# Mutating an antibody Fv against a DUF4222 domain-containing protein

The target is a DUF4222 domain-containing protein from Enterobacterales.

Target sequence: MFDMNDYPCPRQSYKDDRGTLVTIISVEERRVVFMRDGYPYPCIRPMYNFLAKFKKIAEEEGQPSR

Starting Fv, with the heavy chain (HC) and light chain (LC) each numbered sequentially: VH: QVQLQESGPGLVKPSETLSLTCTVSGGSISSSIYLWGWIRQPPGKGLEWIGSILGIEYTFYNPSLKSRVTISVDTSKNQFSLKMNSMTAADTAVYYCARIEAQEEDDDDDGSQSFFDYWGQGTLVTVSS VL: QSALTQPPSVSGAPGQRVAISCTGSSASSGDSSPVHWYQQLPRTAPKLLIYGNSKRASGVPDRFSGSQSGTSASLVITGLQPEDEADYFCQSYDTSLKADVFGTGTKVTVL

Folding the sequences together gives this model.
């Protein structure tokens, strides 16, 4: 289920089901290009697949950090 | 078909800056799924990755060279370039440019399979006093 | 420290099988990036042969195969032919060095 407010955008952070942080680089032709934390090469997934496996990180869940 | 061609001086004096350009033909440099890299090979020796660039702003450098290296893109000329400062005799090598295509990962292959799929012919750079 | 080590040379007669190992922390099957292999004919640029441990690049004959197991990766050439005489390099990303690393290279000689 896609929401225009949830469309991945450059520089947004997501987290996979294992807790690995990723940062969006671009969205091209319904594919998400992103960087995994600690890995210096882009990763690519189809949009539907990316949204099924990654969740957008909410700001400061219950704890102030700055 | 994508082709890459290195150009630049073949001779550089010690302490000066190397400047090489790679011209890409048969494809566009302006894509977020291609990285553009530089690799060097001293005569009779192995290969050393220098660095790569994705788009115009995401650069990745070999930490052993990072303080001396800058890679940039000129999209209007479909070119990317290498600058390497403070050249010494140890930097004498054949310099290659190459393309890296990031592959779609599937559920079994977490992480990108990044490899150098197209290479230029190489250009010899000699550092001589 | 975490260089990829290959034998300096291997040789075989036409039709024989040769294998080239690639050993180092980044080549281990348990915790490293995929291993890729390149052929460098004399006085030419390297050419991709195998990527993702075992996938052949377009146009590469079936006699070239790659694998990764345990502590190393391997490139195997069966049905060795005179045109296979070249240098072969493995490559992977080394997380401790934070760099792409090429192996030390193996010269294949066809007898």
């Amino acid at each position: 289920m896609f929401d225009m407010n949830d469309y991945p955008c450059p520089r947004q952070s997501y987290k996979d089901d294992r807790g690995t942080l990723v940062t969006i680089i671009s969205v091209e032709e319904r594919r998400v290009v992103f960087m995994r934390d600690g890995y210096p090469y882009p990763c690519i997934r189809p949009m539907y697949n990316f949204l099924a496996k990654f969740k957008k990180i909410a700001e400061e869940e219950g704890q102030p950090s700055r | 078909q994508v082709q890459l061609q290195e150009s630049g001086p073949g001779l550089v004096k010690p302490s000066e800056t190397l400047s090489l350009t790679c011209t890409v033909s048969g494809g566009s440099i302006s894509s977020s799924i291609y990285l553009w890299g530089w690799i060097r090979q001293p005569p009779g020796k192995g290969l050393e990755w220098i660095g790569s660039i994705l788009g115009i702003e995401y650069t990745f450098y070999n930490p052993s060279l990072k303080s001396r290296v800058t890679i940039s893109v000129d999209t209007s000329k479909n070119q990317f370039s290498l600058k390497m400062n403070s050249m010494t005799a140890a930097d004498t090598a054949v310099y290659y440019c190459a393309r890296i295509e990031a592959q779609e990962e599937d559920d079994d292959d977490d992480g990108s399979q990044s490899f150098f799929d197209y290479w230029g012919q190489g250009t010899l750079v000699t550092v001589s006093s | 420290q975490s260089a990829l080590t290959q034998p300096p040379s291997v040789s075989g007669a036409p039709g024989q099988r040769v294998a080239i190992s690639c050993t180092g922390s980044s080549a281990s099957s348990g915790d490293s990036s995929p291993v890729h292999w390149y052929q460098q004919l004399p006085r030419t640029a390297p050419k991709l042969l195998i990527y993702g441990n075992s996938k052949r690049a377009s146009g590469v004959p079936d006699r070239f195969s790659g694998s990764q197991s345990g502590t190393s990766a391997s490139l195997v050439i069966t049905g060795l032919q005179p045109e296979d005489e070249a240098d072969y390099f493995c490559q992977s990303y080394d997380t401790s060095l934070k760099a792409d690393v090429f192996g030390t290279g193996t010269k294949v000689t066809v007898l």

Every structure and binding outcome here comes from a computer model, and none has been measured.

Round 1. The opening mutations are HC S32P, Y58D and G111L. Ser32 hydrogen bonds to target Ser26 and Glu28, Tyr58 rests on target Ile25, and Gly111 has no lasting contact. If the binder takes on all three, its predicted engagement with the target will likely be preserved, so the parent sequence stays. Pro32 trades the hydrogen bonds for packing against Glu28, and Asp58 only grazes Ile25. Meanwhile, Leu111 reaches target Arg36 and Tyr39, and HC Ala102 picks up target Pro42. The new packing may offset the losses.

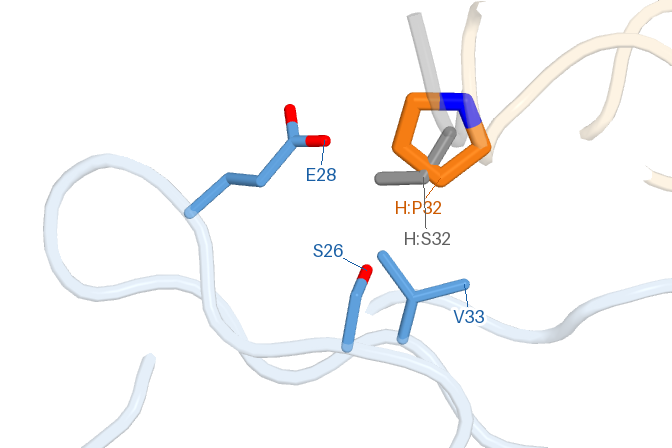
HC S32P near target Ser26, Glu28 and Val33, with the old side chain in gray, the new one in orange and target residues in blue. These views use one predicted model apiece and draw its polar contacts as dashes; the discussion ignores those that don't recur across predictions.

Round 2. HC E104P replaces a CDR-H3 glutamate that forms a salt bridge with target Arg31 and lies against Ile44 and Pro46. In the model, the mutation likely leaves complex formation unaffected, and it is not kept. The variant has no reliable pose, however. Proline cannot make the salt bridge, but with the structure in doubt this is weak evidence that the bridge is dispensable.

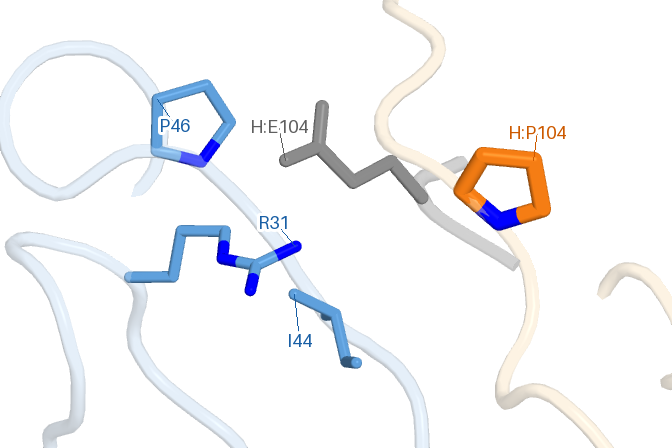
HC E104P with target Arg31, Ile44 and Pro46.

Round 3. HC S32D, I33Y and E104Y come together. Ser32 bonds to target Ser26 and Glu28, Ile33 skims target Glu28, Arg31, Val33 and Ile44, and Glu104 pairs with Arg31. The variant's predicted grip on the target loosens, and the parent sequence stands. Its placement is too uncertain to read contacts from. Asp32 could be repelled by Glu28, Tyr33 could be too bulky, and Tyr104 gives up a charge pair, but these possibilities cannot be separated.

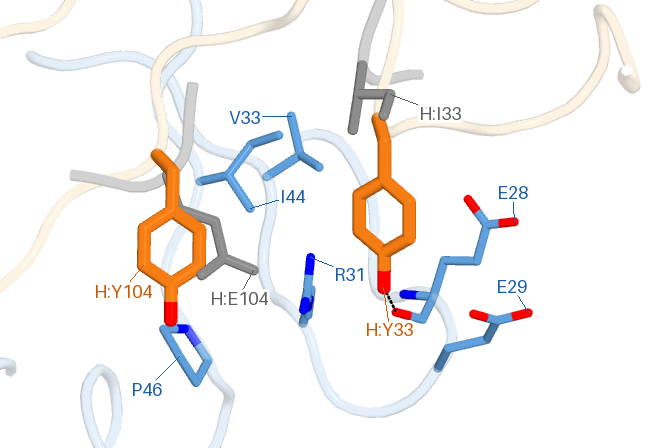
HC I33Y and E104Y with target Glu28, Glu29, Arg31, Val33, Ile44 and Pro46.

Round 4. This round combines HC G111W and S114I with LC D100Y. Gly111 has no regular partner, while Ser114 lies against target Tyr41 and Asp100 hydrogen bonds to it. If these are introduced, the computed verdict for binding will be essentially no change, so none carries forward. Ile114 and Tyr100 both pack on Tyr41, Trp111 only brushes target Arg36 and Tyr41, and HC Glu104 slips off target Ile44. The extra bulk seems mostly to exchange one contact for another.

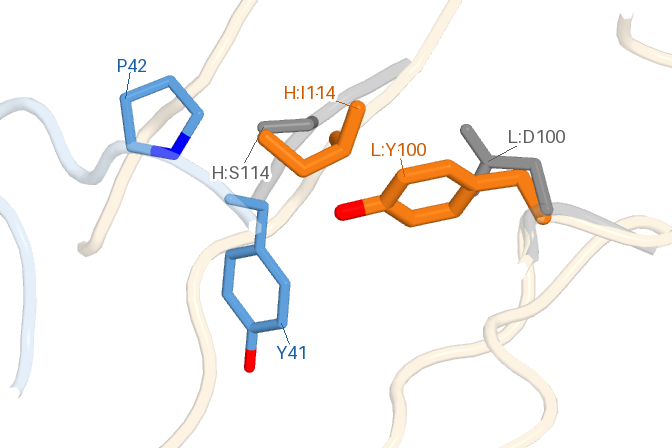
LC D100Y and HC S114I beside target Tyr41 and Pro42, with the old binder laid onto the new pose.

Round 5. HC L35P changes a CDR-H1 leucine that sits against target Tyr41 and Pro42. With this mutation, modelled engagement will likely be preserved, and the parent sequence keeps its leucine. Pro35 holds on to Pro42 but not Tyr41, and HC Ala102 loses touch with target Ile44. The leucine's full reach appears not to be essential here.

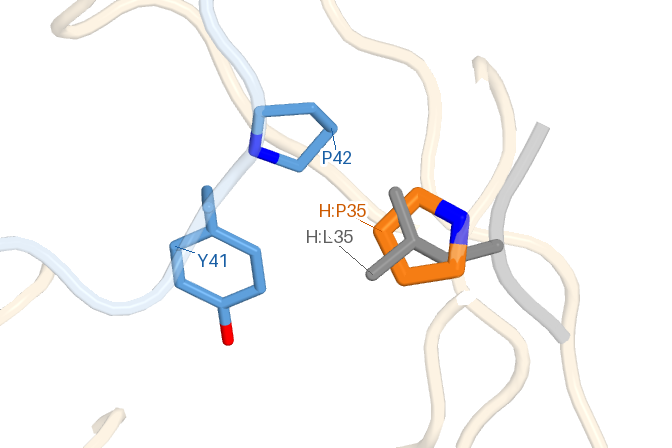
HC L35P beside target Tyr41 and Pro42.

Round 6. LC Y93T swaps out a CDR-L3 tyrosine that leans on target Pro40 and Tyr41. The prediction is that it leaves complex formation about where it was, and it is set aside. Thr93 still meets Pro40, though the Tyr41 contact goes, as does the one between HC Glu104 and target Pro46. Other binder residues also touch Tyr41, which may cushion the loss of the ring.

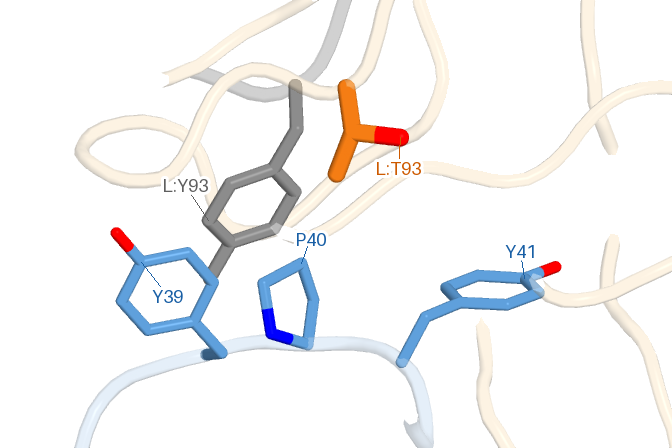
LC Y93T with target Tyr39, Pro40 and Tyr41.

Round 7. HC L54V shortens a CDR-H2 side chain that packs against target Pro42. The variant's expected grip neither tightens nor loosens, so Leu54 remains. Val54 still reaches Pro42, and HC Ala102 now touches it too. Either aliphatic side chain seems adequate against the nonpolar proline ring.

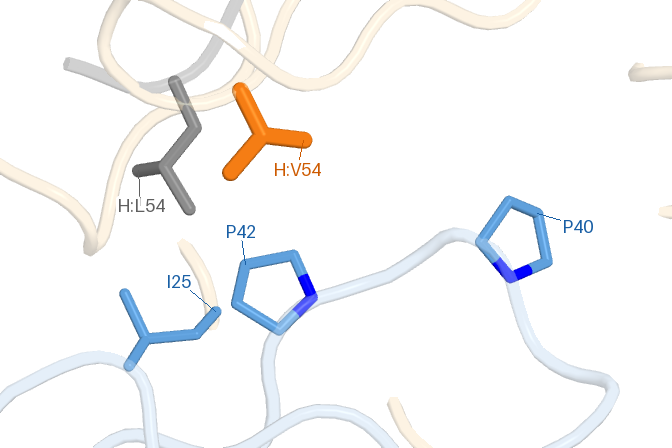
HC L54V with target Ile25, Pro40 and Pro42.

Round 8. The mutations are HC I33L, I56T and G111V. Ile33 has only glancing contact with target Glu28, Arg31, Val33 and Ile44, and neither Ile56 nor Gly111 touches the target consistently. If the three are introduced, the predicted verdict will be improvement, and this variant becomes the parent sequence. Leu33 settles against target Glu28, Glu29 and Arg31. Thr56 stays clear of the target, Val111 grazes target Tyr39, and HC Asp107 gains a hydrogen bond to target Asn49. Leucine branches farther from the backbone than isoleucine, which may help it lie along the carbon stems of those charged side chains. That is a plausible source of the gain, though no variant tests it alone.

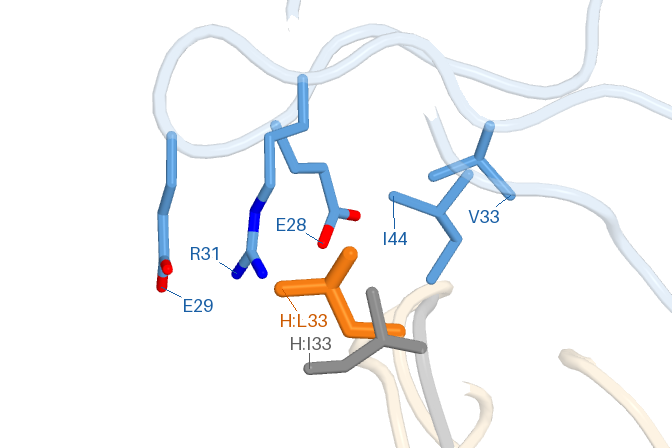
HC I33L among target Glu28, Glu29, Arg31, Val33 and Ile44.

Round 9. HC D109S joins LC T95P and A99R, all at positions without a persistent target contact. If the binder takes them on, its predicted engagement will likely hold steady, and the parent sequence is unchanged. Ser109 just reaches target Arg45, Arg99 just reaches target Tyr41, and Pro95 touches nothing regularly. Elsewhere, HC Ser32 gains packing on target Val33 and HC Ser114 loses it on Tyr41. The mutated positions probably lie too far out to matter much in this pose.

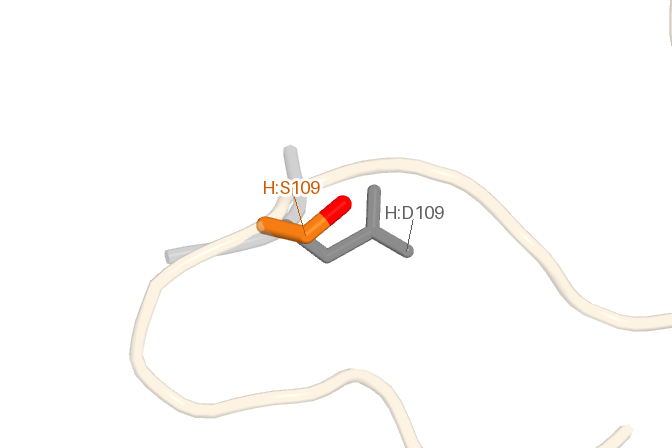
HC D109S, with no target residue near enough to draw.

Round 10. LC Y93H alters a tyrosine that, in the current parent sequence, rests on target Pro40. It likely has little effect on modelled complex formation and is not adopted. His93 packs on target Tyr41 instead, and HC Ser32 adds contact with target Val33. As with threonine in round 6, touching just part of the Pro40 and Tyr41 patch seems to suffice.

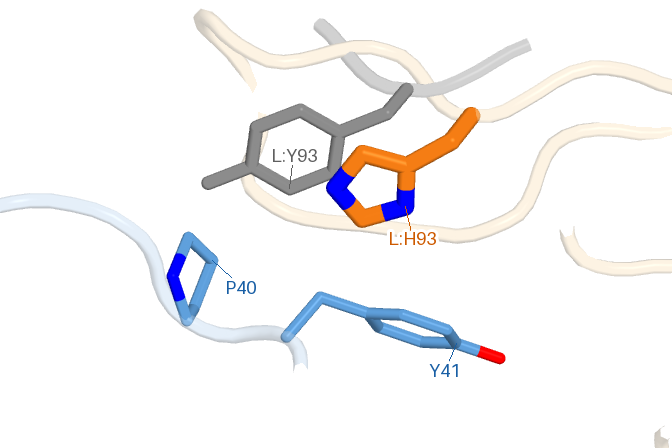
LC Y93H beside target Pro40 and Tyr41.

Round 11. HC Q103G and S114L are paired with LC T95P. Gln103 skims target Ile44, Ser114 lies against target Tyr41, and Thr95 has no stable contact. The variant's computed grip on the target tightens, and all three mutations enter the parent sequence. The contacts do little to explain it, since each new residue has the same partner, or lack of one, as before. Leucine may cover the Tyr41 ring better than serine, or glycine may let CDR-H3 bend more comfortably. Neither can be singled out, and both Ile114 and Pro95 have appeared earlier in combinations that brought no gain.

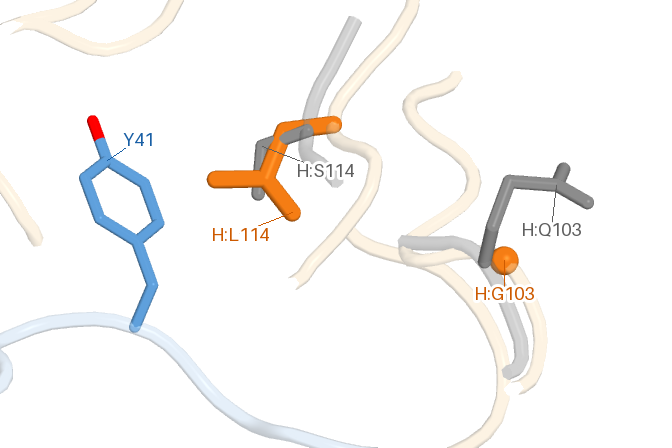
HC S114L and Q103G, shown with target Tyr41.

Round 12. HC L35S comes with LC K98Y and D100R. Leu35 packs on target Pro42, Lys98 brushes target Pro40, and Asp100 hydrogen bonds to target Tyr41. With these introduced, the modelled verdict will be about no change, and they are left behind. Ser35 and Arg100 keep only faint contact with Pro42 and Tyr41, respectively, and Tyr98 has no steady partner. Together with rounds 4 and 5, this suggests that neither the Leu35 packing nor the Asp100 hydrogen bond is critical.

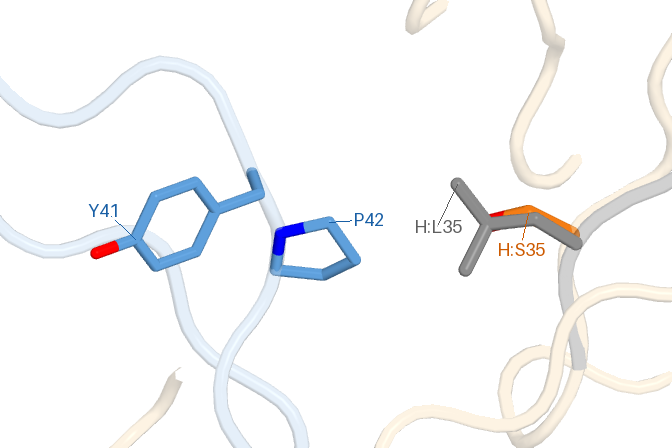
HC L35S beside target Tyr41 and Pro42.

Round 13. The mutations are HC L33R, F60V and L114V. Leu33 lies against target Glu28, Glu29, Arg31 and Ile44, Phe60 spans target Met35, Pro40 and Pro42, and Leu114 covers target Tyr41. If the binder takes on this set, its predicted engagement will likely be impaired, so the parent sequence holds. Arg33 retains Ile44 but brings a positive charge close to Arg31. Val60 reaches only Pro40, while Val114 stays on Tyr41. Other contacts shuffle: the hydrogen bond to Glu28 passes from HC Ser31 to Ser32, and HC Asp106 loses a backbone hydrogen bond to target Arg45. Charge repulsion and the missing phenylalanine ring are both reasonable suspects.

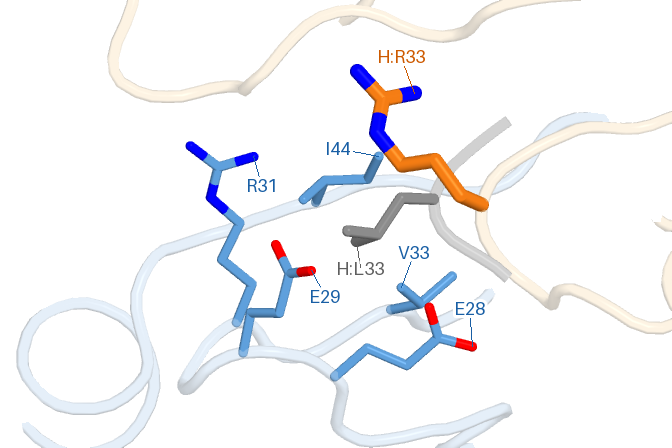
HC L33R among target Glu28, Glu29, Arg31, Val33 and Ile44.

Round 14. HC L35A, T59V and D109S change a leucine on target Pro42, a threonine with no consistent contact, and an aspartate that grazes target Arg45. The combination is predicted to strongly disfavor complex formation and is dropped. No dependable pose emerges, so contacts offer no explanation. Position 35 has tolerated proline and serine, and D109S was tolerated in round 9. That leaves T59V or the combination itself under suspicion, perhaps through an effect on loop shape.

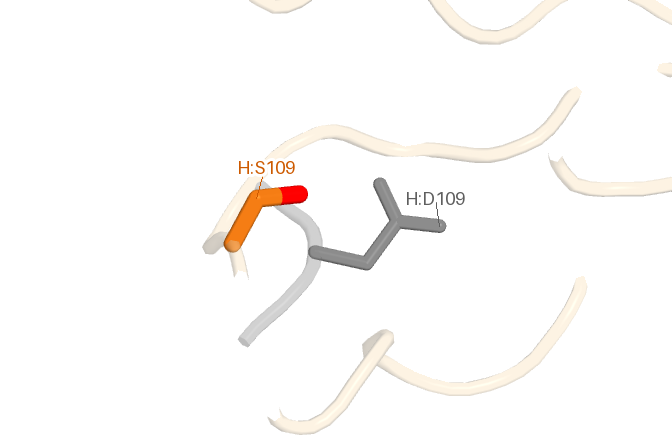
HC D109S, drawn without target residues because none lies close enough.

Round 15. HC S31N and L33Q accompany LC Y93R. Ser31 hydrogen bonds to target Glu28, Leu33 packs along target Glu28, Glu29, Arg31 and Ile44, and Tyr93 sits on target Pro40 and Tyr41. The variant's predicted grip loosens, and the parent sequence is retained. The model cannot place it with confidence. Glutamine may be a poor substitute for leucine's nonpolar surface, which would fit the other variants at position 33, but Asn31 or Arg93 could equally be responsible.

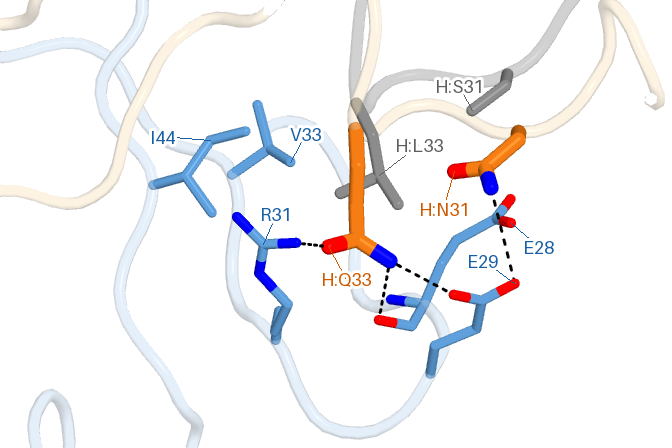
HC L33Q and S31N with target Glu28, Glu29, Arg31, Val33 and Ile44.

Round 16. HC A102I enlarges a CDR-H3 alanine that touches target Ile44. If it is introduced, the predicted verdict will be a large improvement, and the variant becomes the parent sequence. Ile102 packs across target Pro42, Cys43 and Ile44. HC Ser112 also gains contact with Cys43, a backbone hydrogen bond to target Tyr39 and a hydrogen bond to the backbone of Ile44. In exchange, HC Glu105 leaves Cys43 and HC Asp106 loses its backbone bond to target Arg45. This mutation comes alone, so it earns the credit. Isoleucine probably fills nonpolar space that alanine leaves open and helps seat the rest of the loop.

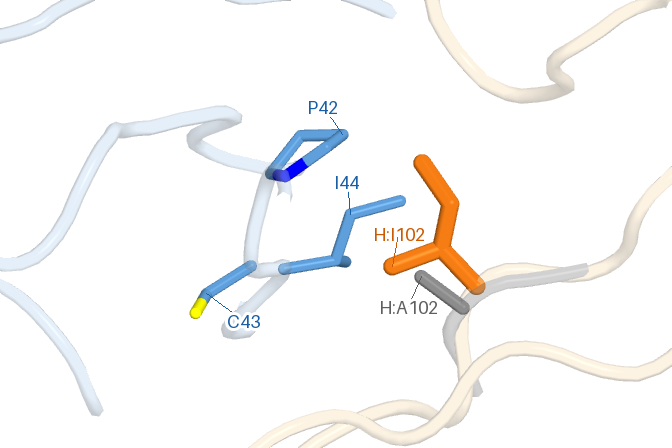
HC A102I against target Pro42, Cys43 and Ile44.

The round 16 variant is the best design overall, with a confidently modelled interface and far better predicted binding than the start. It carries HC I33L, I56T, A102I, Q103G, G111V and S114L, plus LC T95P.

Final sequence: VH: QVQLQESGPGLVKPSETLSLTCTVSGGSISSSLYLWGWIRQPPGKGLEWIGSILGTEYTFYNPSLKSRVTISVDTSKNQFSLKMNSMTAADTAVYYCARIEIGEEDDDDDVSQLFFDYWGQGTLVTVSS VL: QSALTQPPSVSGAPGQRVAISCTGSSASSGDSSPVHWYQQLPRTAPKLLIYGNSKRASGVPDRFSGSQSGTSASLVITGLQPEDEADYFCQSYDPSLKADVFGTGTKVTVL

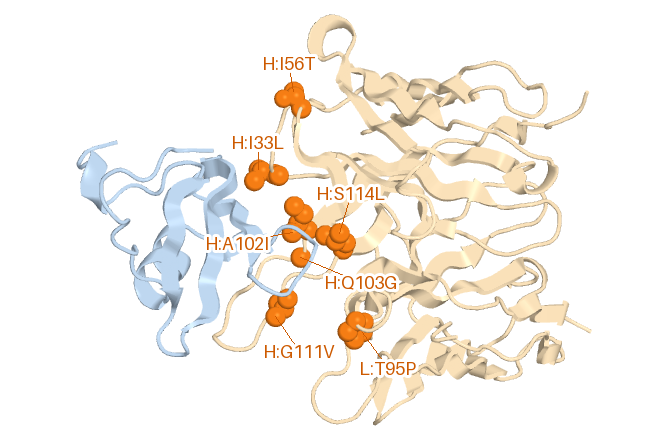
The whole final complex, with the target in pale blue, the binder in pale orange and side chains that differ from the start as orange spheres.

So what does this target want? The predictions favor nonpolar cover over its stretch from Tyr39 to Ile44. The clearest evidence is for isoleucine at HC 102, against target Pro42, Cys43 and Ile44. Around it, the final model places HC Phe60 across target Met35 and Pro40 to Pro42, HC Leu114 on Tyr41, and HC Val111 on Arg36 and Tyr39. Leucine is also the favored choice at HC 33, along target Glu28, Glu29 and Arg31, although its support comes only from combined mutations.

Polar contacts frame that packing. HC Ser31 and Ser32 hydrogen bond to target Glu28, and HC Ser112 bonds to the target's Ile44 backbone. The acidic CDR-H3 meets the target's basic residues, pairing HC Glu104 with Arg31, Glu105 with Arg36 and Arg45, Asp108 with Lys53, and Asp109 with Arg18. Small hydrogen-bonding residues and negative charges suit these spots, though their individual value is not established.

The predictions leave room for variation at HC 35 and 54 and at LC 93 and 100, where some substitutions change little. They argue for caution with arginine, glutamine or tyrosine at HC 33, an acid at HC 32 beside target Glu28, a small residue in place of HC Phe60, and the round 14 combination containing HC T59V. Each of those warnings comes from a group of mutations, so the individual culprits remain uncertain.